The starting design is a 66-residue minibinder that lays three helices and their connecting loops against a Corynebacterium toxin of the death-on-curing family, from a type II toxin-antitoxin system.

Target sequence: MTDPRSVFRLEILAEWLTHQGFHVKDMGLLASAIERPWLQFNGRDLYPDMWRKAAALLDSIESSHPLHDGNKRVGVLLTLLFLRSYGVPDTAIDDDDLFELVCDVASKHLEVSEIASRLQRITEH

Starting design: MKNIFSSEFWKRLRGDDKGPKAKSLSEAALSLIGYLLEYFPDDPELSELLKEIYEEYKKIFEEENQ

Computed backbone of the complex, before any changes:
């Protein structure tokens, strides 16, 4: 069984970001973003399905800005890889639809459930 | 219809920022998956999944560079 949490170990991600030339502004925010999908309250997942988990990840990167630059690029990359780890392909996604979603997440304080619905629609379209 | 793997999409996400090394989403994905495979050999099921994902992005990357 694949555990998507293990895909985004903080240390490996941070090393890759540095290699690519990104600059991590806040390691705590980066750690929080990659752990958010698995947060629990009273022993139950706050984000119980893959779409809400992916949305929580994207929302955290775009809203908390763990990097100086590149939060949109990295947020998209991690979110798509997260979805592929659950078997969701990304080759049919329309570029305008994804760009609009990412910009809305960064600027509009969307609810995670709305982000999840939009992610599902653009990937299943 | 434009797709998300074009260099134009990656530049669009970049805006005016100076880019890091990767010039496209597929190139960035290949690089990241390479790091994951090097440091996560202890989960054979995840490793096989990541290898499959890697090969798909590699085909996309090669098509973009013809």
């Amino acid at each position: 069984m694949t555990d998507p949490r293990s895909v985004f170990r903080l240390e490996i991600l941070a090393e890759w970001l540095t290699h690519q030339g990104f600059h991590v502004k806040d390691m705590g925010l980066l750690a929080s973003a990659i752990e958010r999908p698995w947060l629990q309250f009273n022993g139950r997942d706050l984000y119980p399905d893959m779409w809400r988990k992916a949305a929580a990840l994207l929302d955290s990167i775009e809203s908390s800005h763990p990097l100086h630059d590149g939060n949109k690029r990295v947020g998209v990359l991690l979110t798509l890889l997260f979805l592929r780890s659950y078997g969701v392909p990304d080759t049919a996604i329309d570029d305008d639809d994804l760009f609009e979603l990412v910009c809305d997440v960064a600027s509009k304080h969307l609810e995670v459930s709305e982000i999840a619905s939009r992610l599902q629609r653009i990937t299943e379209h | 219809m434009k797709n998300i793997f074009s260099s134009e999409f990656w530049k669009r996400l970049r805006g005016d920022d100076k880019g890091p090394k990767a010039k496209s989403l597929s190139e960035a994905a290949l690089s990241l998956i390479g790091y994951l495979l090097e440091y996560f050999p202890d989960d054979p099921e995840l490793s096989e999944l990541l290898k499959e994902i890697y090969e798909e992005y590699k085909k996309i990357f090669e098509e973009e560079n013809q």

The binder's first helix sets Phe9 and Leu13 against target Val76, Leu98 and Phe99. Its second puts Leu32 on a hydrophobic patch formed by target Trp16, Leu77 and Leu81, and its third brings Tyr57 to target Arg84 and Asp90. Nothing here is measured: every structure and outcome is a computer prediction. Each mutant is compared with the template, the best design so far.

## Mutant 1: G19R

What happens when a loop glycine of the binder becomes a long, positively charged arginine?

Result: G19R ranks about level with the template and is not kept. Gly19 only grazes target Arg73, and Arg19 finds no lasting partner, so the added side chain appears to contribute little.

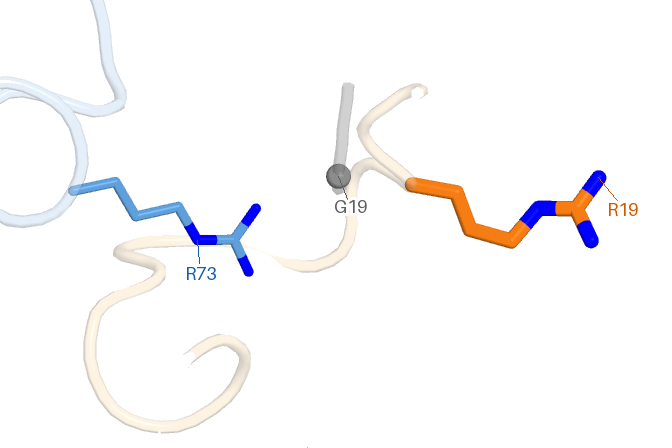
G19R beside target Arg73, with the old residue in gray, the new one in orange and the target's in blue. Dashes in these pictures mark polar contacts in a single prediction; the text counts only contacts that most of the models share.

## Mutant 2: K2H

Does it matter whether binder position 2 holds lysine or histidine?

Result: Predicted affinity is essentially unchanged by K2H, and the template stays. Lys2 brushes target Asp94 and Asp95, while His2 brushes only Asp95. Such faint contact probably leaves little to lose, even beside acidic residues.

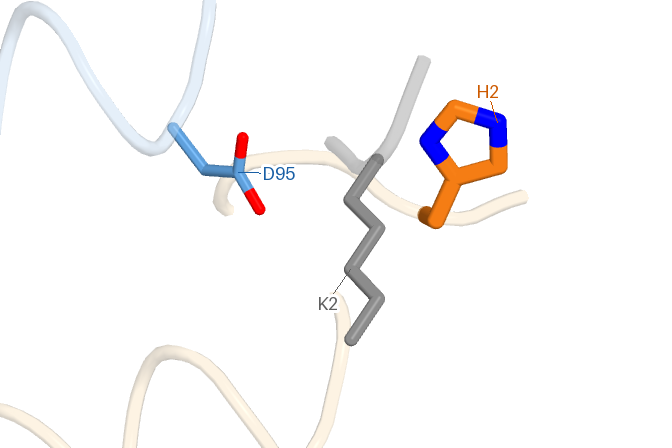
K2H shown with target Asp95.

## Mutant 3: Y57W

How does the binder's third helix respond to a larger aromatic ring?

Result: Y57W ranks worse, so tyrosine remains. Tyr57 rests against target Arg84 and Asp90 and hydrogen bonds to both. Trp57 keeps a bond to Asp90 and reaches target Leu77, Leu80 and Leu81, but gives up the bond to Arg84. Elsewhere, binder Phe5, Pro20 and Lys21 also lose contacts. The extra hydrophobic packing apparently fails to repay these losses.

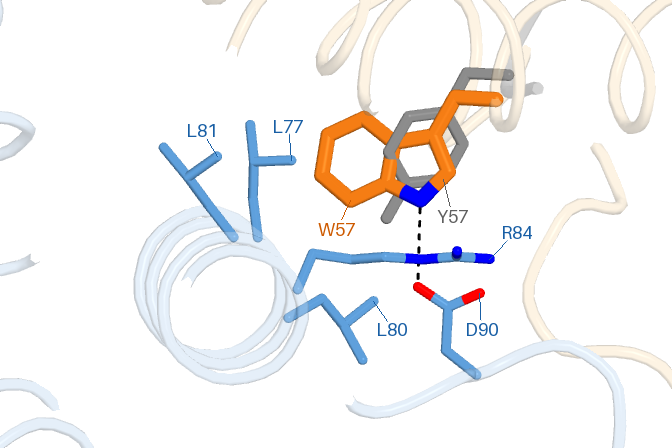
Y57W among target Leu77, Leu80, Leu81, Arg84 and Asp90.

## Mutant 4: D17H

What follows when histidine replaces a negative charge in the loop after the binder's first helix?

Result: D17H performs much like the template in silico and is set aside. Asp17 forms a salt bridge with target Arg73 but also sits near the like charge of target Asp69. His17 still touches Asp69, with neither the attraction nor the repulsion, and the two changes may cancel.

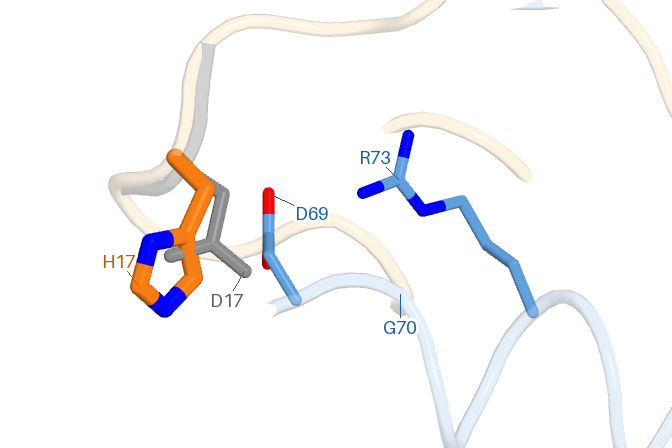
D17H near target Asp69, Gly70 and Arg73.

## Mutant 5: L32D

What does an aspartate do in the middle of the binder's second helix?

Result: Predicted affinity is far lower with L32D, which is discarded. Leu32 nestles against target Trp16, Leu77 and Leu81. With Asp32, the binder cannot be placed reliably on the target, so there are no new contacts to read. The likely cause is the cost of stripping water from a charged group to bury it in a hydrophobic patch.

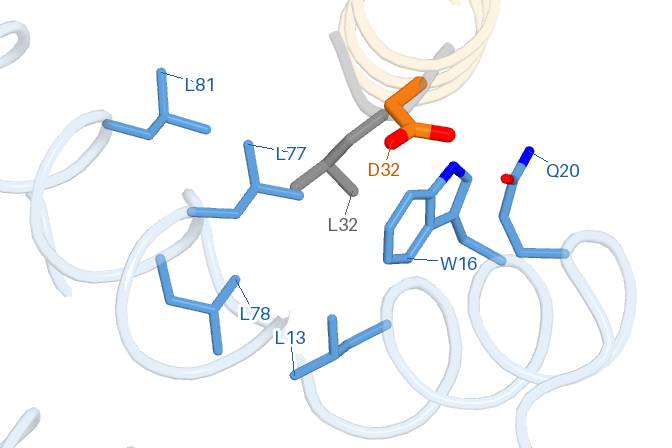
L32D overlaid on the earlier design's pose, with target residues including Trp16, Leu77 and Leu81.

## Mutant 6: M1L

Does leucine in place of the binder's first methionine make a difference?

Result: M1L leaves the ranking about where it was and is not adopted. Neither side chain holds a stable contact with the target, which fits the lack of effect.

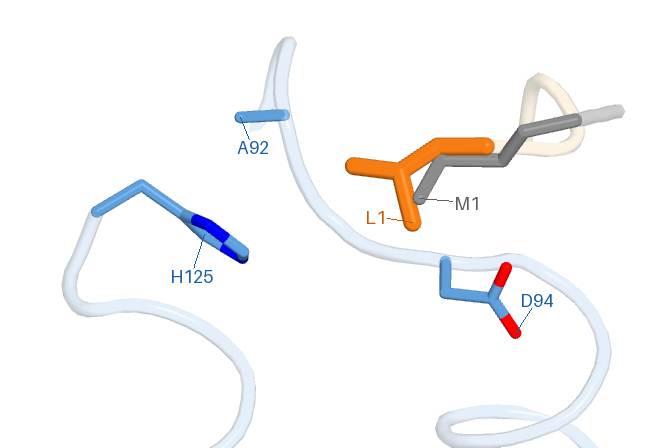
M1L with target Ala92, Asp94 and His125.

## Mutant 7: Y57E

How does glutamate fare at binder position 57?

Result: Y57E underperforms the template in silico and is dropped. Glu57 makes a salt bridge with target Arg84, but brings its negative charge close to target Asp90, and the tyrosine's packing on both is gone. Binder Ile53 also leaves target Leu81. Together with Y57W, this suggests that the site prefers a neutral side chain able to hydrogen bond to both charged residues.

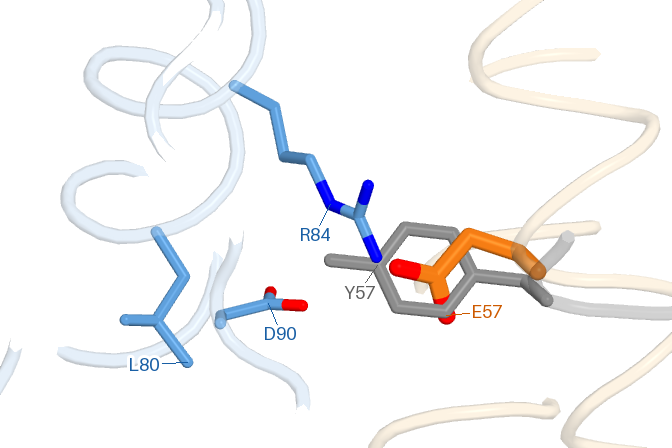
Y57E facing target Leu80, Arg84 and Asp90.

## Mutant 8: L25M

What comes of exchanging one hydrophobic side chain for another early in the binder's second helix?

Result: With L25M, predicted affinity is lower, and leucine stays. Leu25 lies against target Leu77 and Leu80. Met25 keeps both and adds target Val76, while binder Ser31 loses its packing against target Trp16. The contacts do not clearly explain the drop, though the more flexible methionine may cost more to hold in place.

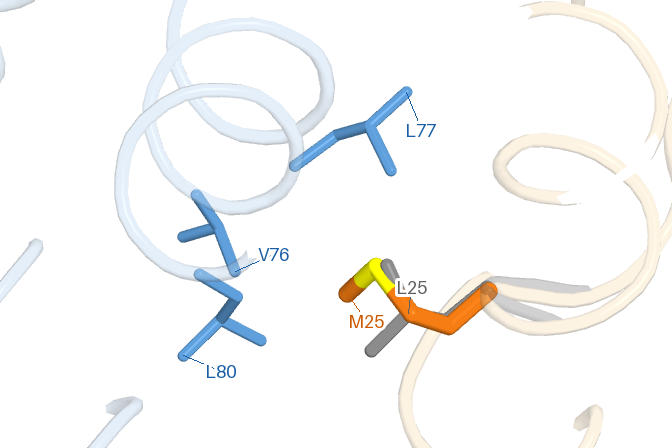
L25M against target Val76, Leu77 and Leu80.

## Mutant 9: F5Y

What is the effect of adding a hydroxyl to the ring in the binder's opening loop?

Result: F5Y ranks better and becomes the template. Phe5 only leans on target Asp90 and Thr91. Tyr5 preserves that packing and adds hydrogen bonds to the backbone of both and to the Asp90 side chain. Loops often leave backbone groups free to bond, and satisfying them probably explains the gain. It comes even though binder Tyr39 loses its bond to target Glu15 and binder Phe40 leaves target Ile12.

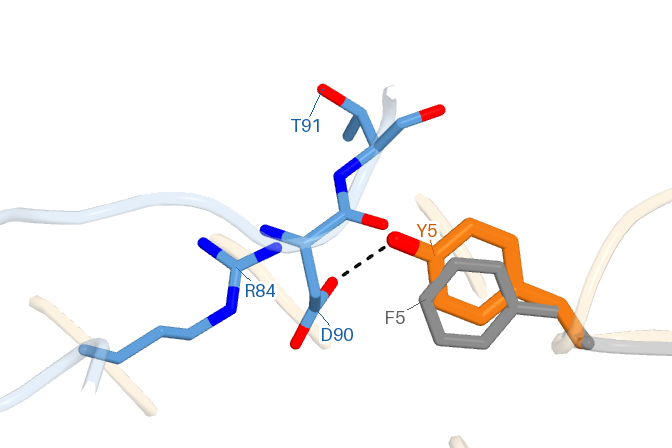
F5Y next to target Arg84, Asp90 and Thr91.

## Mutant 10: S31N

With Tyr5 in place, how does asparagine compare with serine at binder position 31?

Result: S31N roughly ties with the template in predicted affinity, so serine is retained. Both residues hydrogen bond to target Trp16 and Gln20, although Asn31 no longer packs against Trp16. Contacts elsewhere shift in both directions, and the preserved bonds may be what counts here.

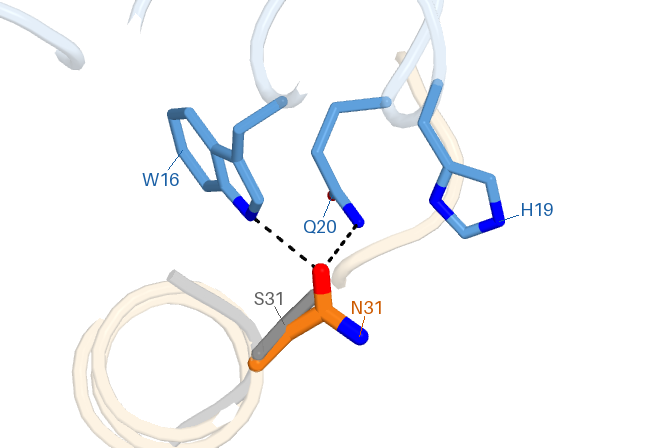
S31N with target Trp16, His19 and Gln20.

## Mutant 11: F40N

What if a small polar residue replaces the phenylalanine just past the binder's second helix?

Result: The ranking hardly moves with F40N, and the template stands. Phe40 rests on target Arg9, which Asn40 only skims. Binder Pro41 now packs against that arginine, perhaps making up the difference.

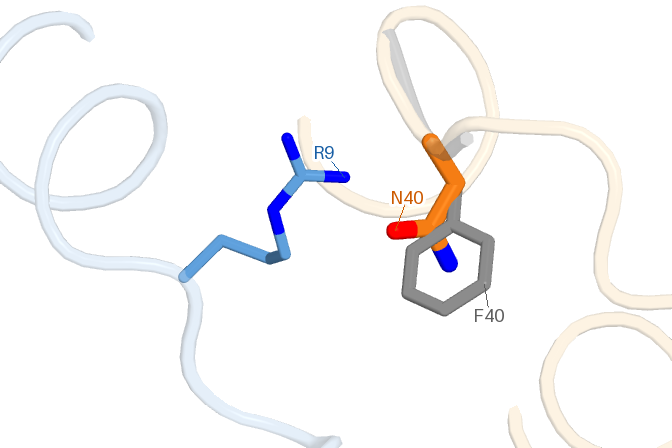
F40N beside target Arg9.

## Mutant 12: Y39E

How does the design respond to glutamate near the end of its second helix?

Result: Y39E neither outperforms nor underperforms appreciably in silico, and it is not carried forward. Glu39 touches target Ile12 just as Tyr39 does, so this contact does not seem to require a ring.

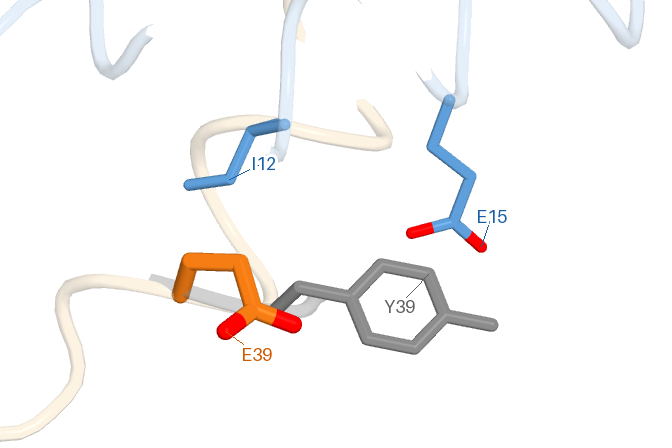
Y39E near target Ile12 and Glu15.

## Mutant 13: A29Y

What happens when a small alanine in the binder's second helix grows into tyrosine?

Result: A29Y ranks far worse and is rejected. Ala29 scarcely reaches target Leu77. Tyr29 presses against target Leu77, Leu80 and Leu81 and hydrogen bonds to the backbone of Leu77 and Leu81. Although some other contacts appear, binder Leu25, Ile33 and Leu36 lose their packing on target Leu80, Leu81 and Ile12, respectively. The bulky ring probably wedges the helix out of its close fit, so a residue can gain contacts at its neighbors' expense.

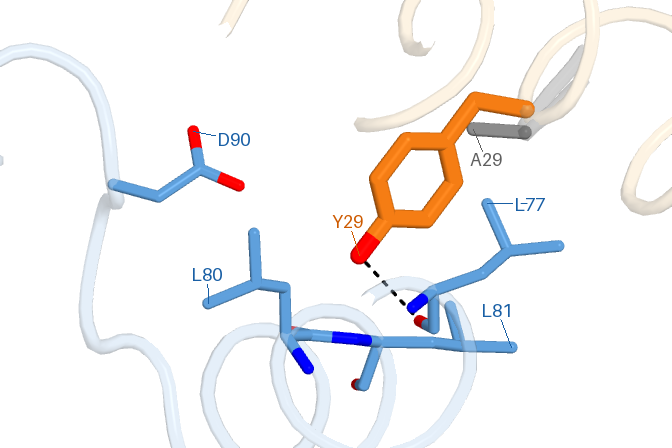
A29Y among target Leu77, Leu80, Leu81 and Asp90.

## Mutant 14: F9Y

What does a ring hydroxyl do at position 9, in the binder's first helix?

Result: F9Y gives lower predicted affinity, and phenylalanine is kept. In the template, Phe9 contacts target Asp95 and Leu98. Tyr9 adds target Phe99 but, unlike Tyr5, forms no hydrogen bond to the target. Binder Arg14 also comes close to the like charge of target Arg73. An unsatisfied hydroxyl, that repulsion or both could be responsible.

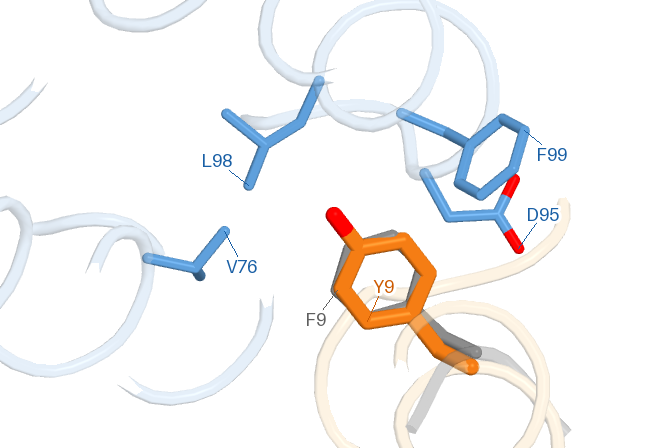
F9Y with target Val76, Asp95, Leu98 and Phe99.

## Mutant 15: R14D

What follows from reversing the charge at binder position 14?

Result: R14D outperforms the template in silico and takes its place, with Tyr5 retained. Arg14 lies against target Arg73, pairing two positive residues. Asp14 fits against target Gly70, Lys72 and Arg73 and hydrogen bonds to the backbone of the latter two. These lie at the start of a target helix, where free backbone NH groups typically welcome a carboxylate, a plausible source of the gain. Binder Asp17 also loses its close approach to target Asp69, and binder Ala28 settles onto target Trp16 and Leu77, although binder Leu13 leaves target Phe99.

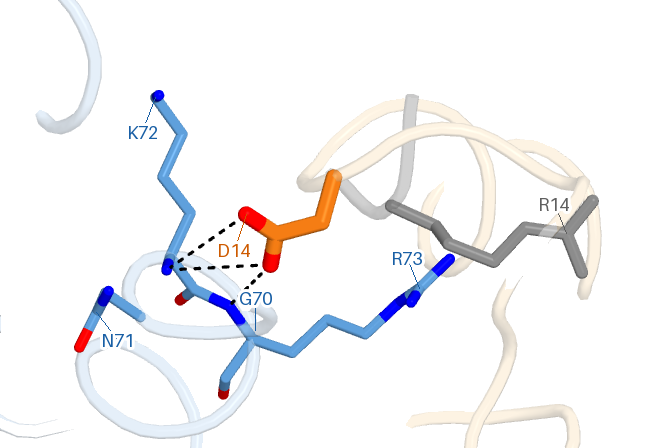
R14D beside target Gly70, Asn71, Lys72 and Arg73.

## Mutant 16: Y35F

Does removing the hydroxyl from binder Tyr35 change anything?

Result: Predicted affinity holds about steady with Y35F, and the template is unchanged. Phe35 loses the hydrogen bond to target His19 but still lies against target Glu15, Trp16 and His19. The hydroxyl therefore appears dispensable here.

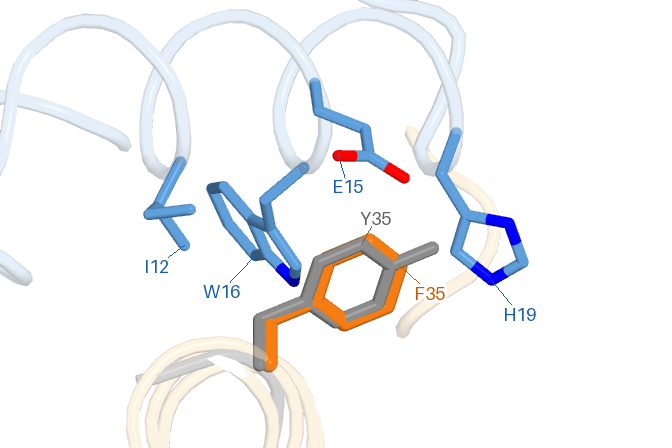
Y35F with target Ile12, Glu15, Trp16 and His19.

## What the predictions favor

The best design carries F5Y+R14D. It ranks far better than the starting design, and its interface is predicted with confidence.

Final design: MKNIYSSEFWKRLDGDDKGPKAKSLSEAALSLIGYLLEYFPDDPELSELLKEIYEEYKKIFEEENQ

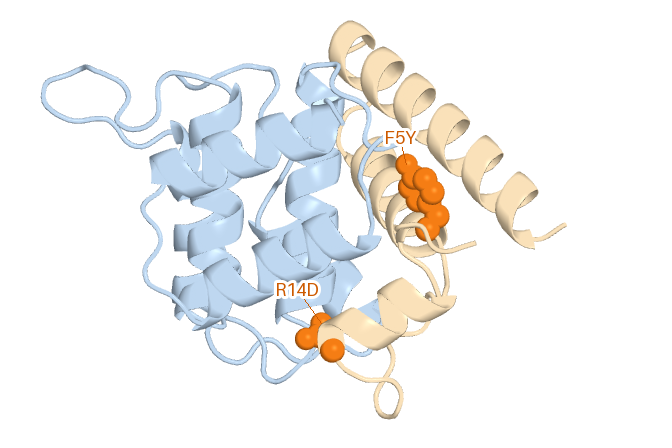
The final complex, with the target in pale blue, the binder in pale orange and the side chains of F5Y+R14D as orange spheres.

The predictions favor a snug hydrophobic fit between the binder's second helix and target Trp16, Leu77 and Leu81, with leucine at binder positions 25 and 32 and a small residue at 29. Around this core, they favor polar groups with definite partners: binder Tyr5 for the target loop at Asp90 and Thr91, binder Asp14 for the backbone of target Lys72 and Arg73, and binder Tyr57 for target Arg84 and Asp90. At binder position 9, near target Leu98 and Phe99, phenylalanine is preferred. The replacements tried at binder positions 1, 2, 17, 19, 31, 35, 39 and 40 matter little.

In the binder, the predictions argue against a negative charge at 32 and bulk at 29 most strongly. They also disfavor methionine at 25, a hydroxyl at 9, tryptophan or glutamate at 57, and arginine at 14 facing target Arg73.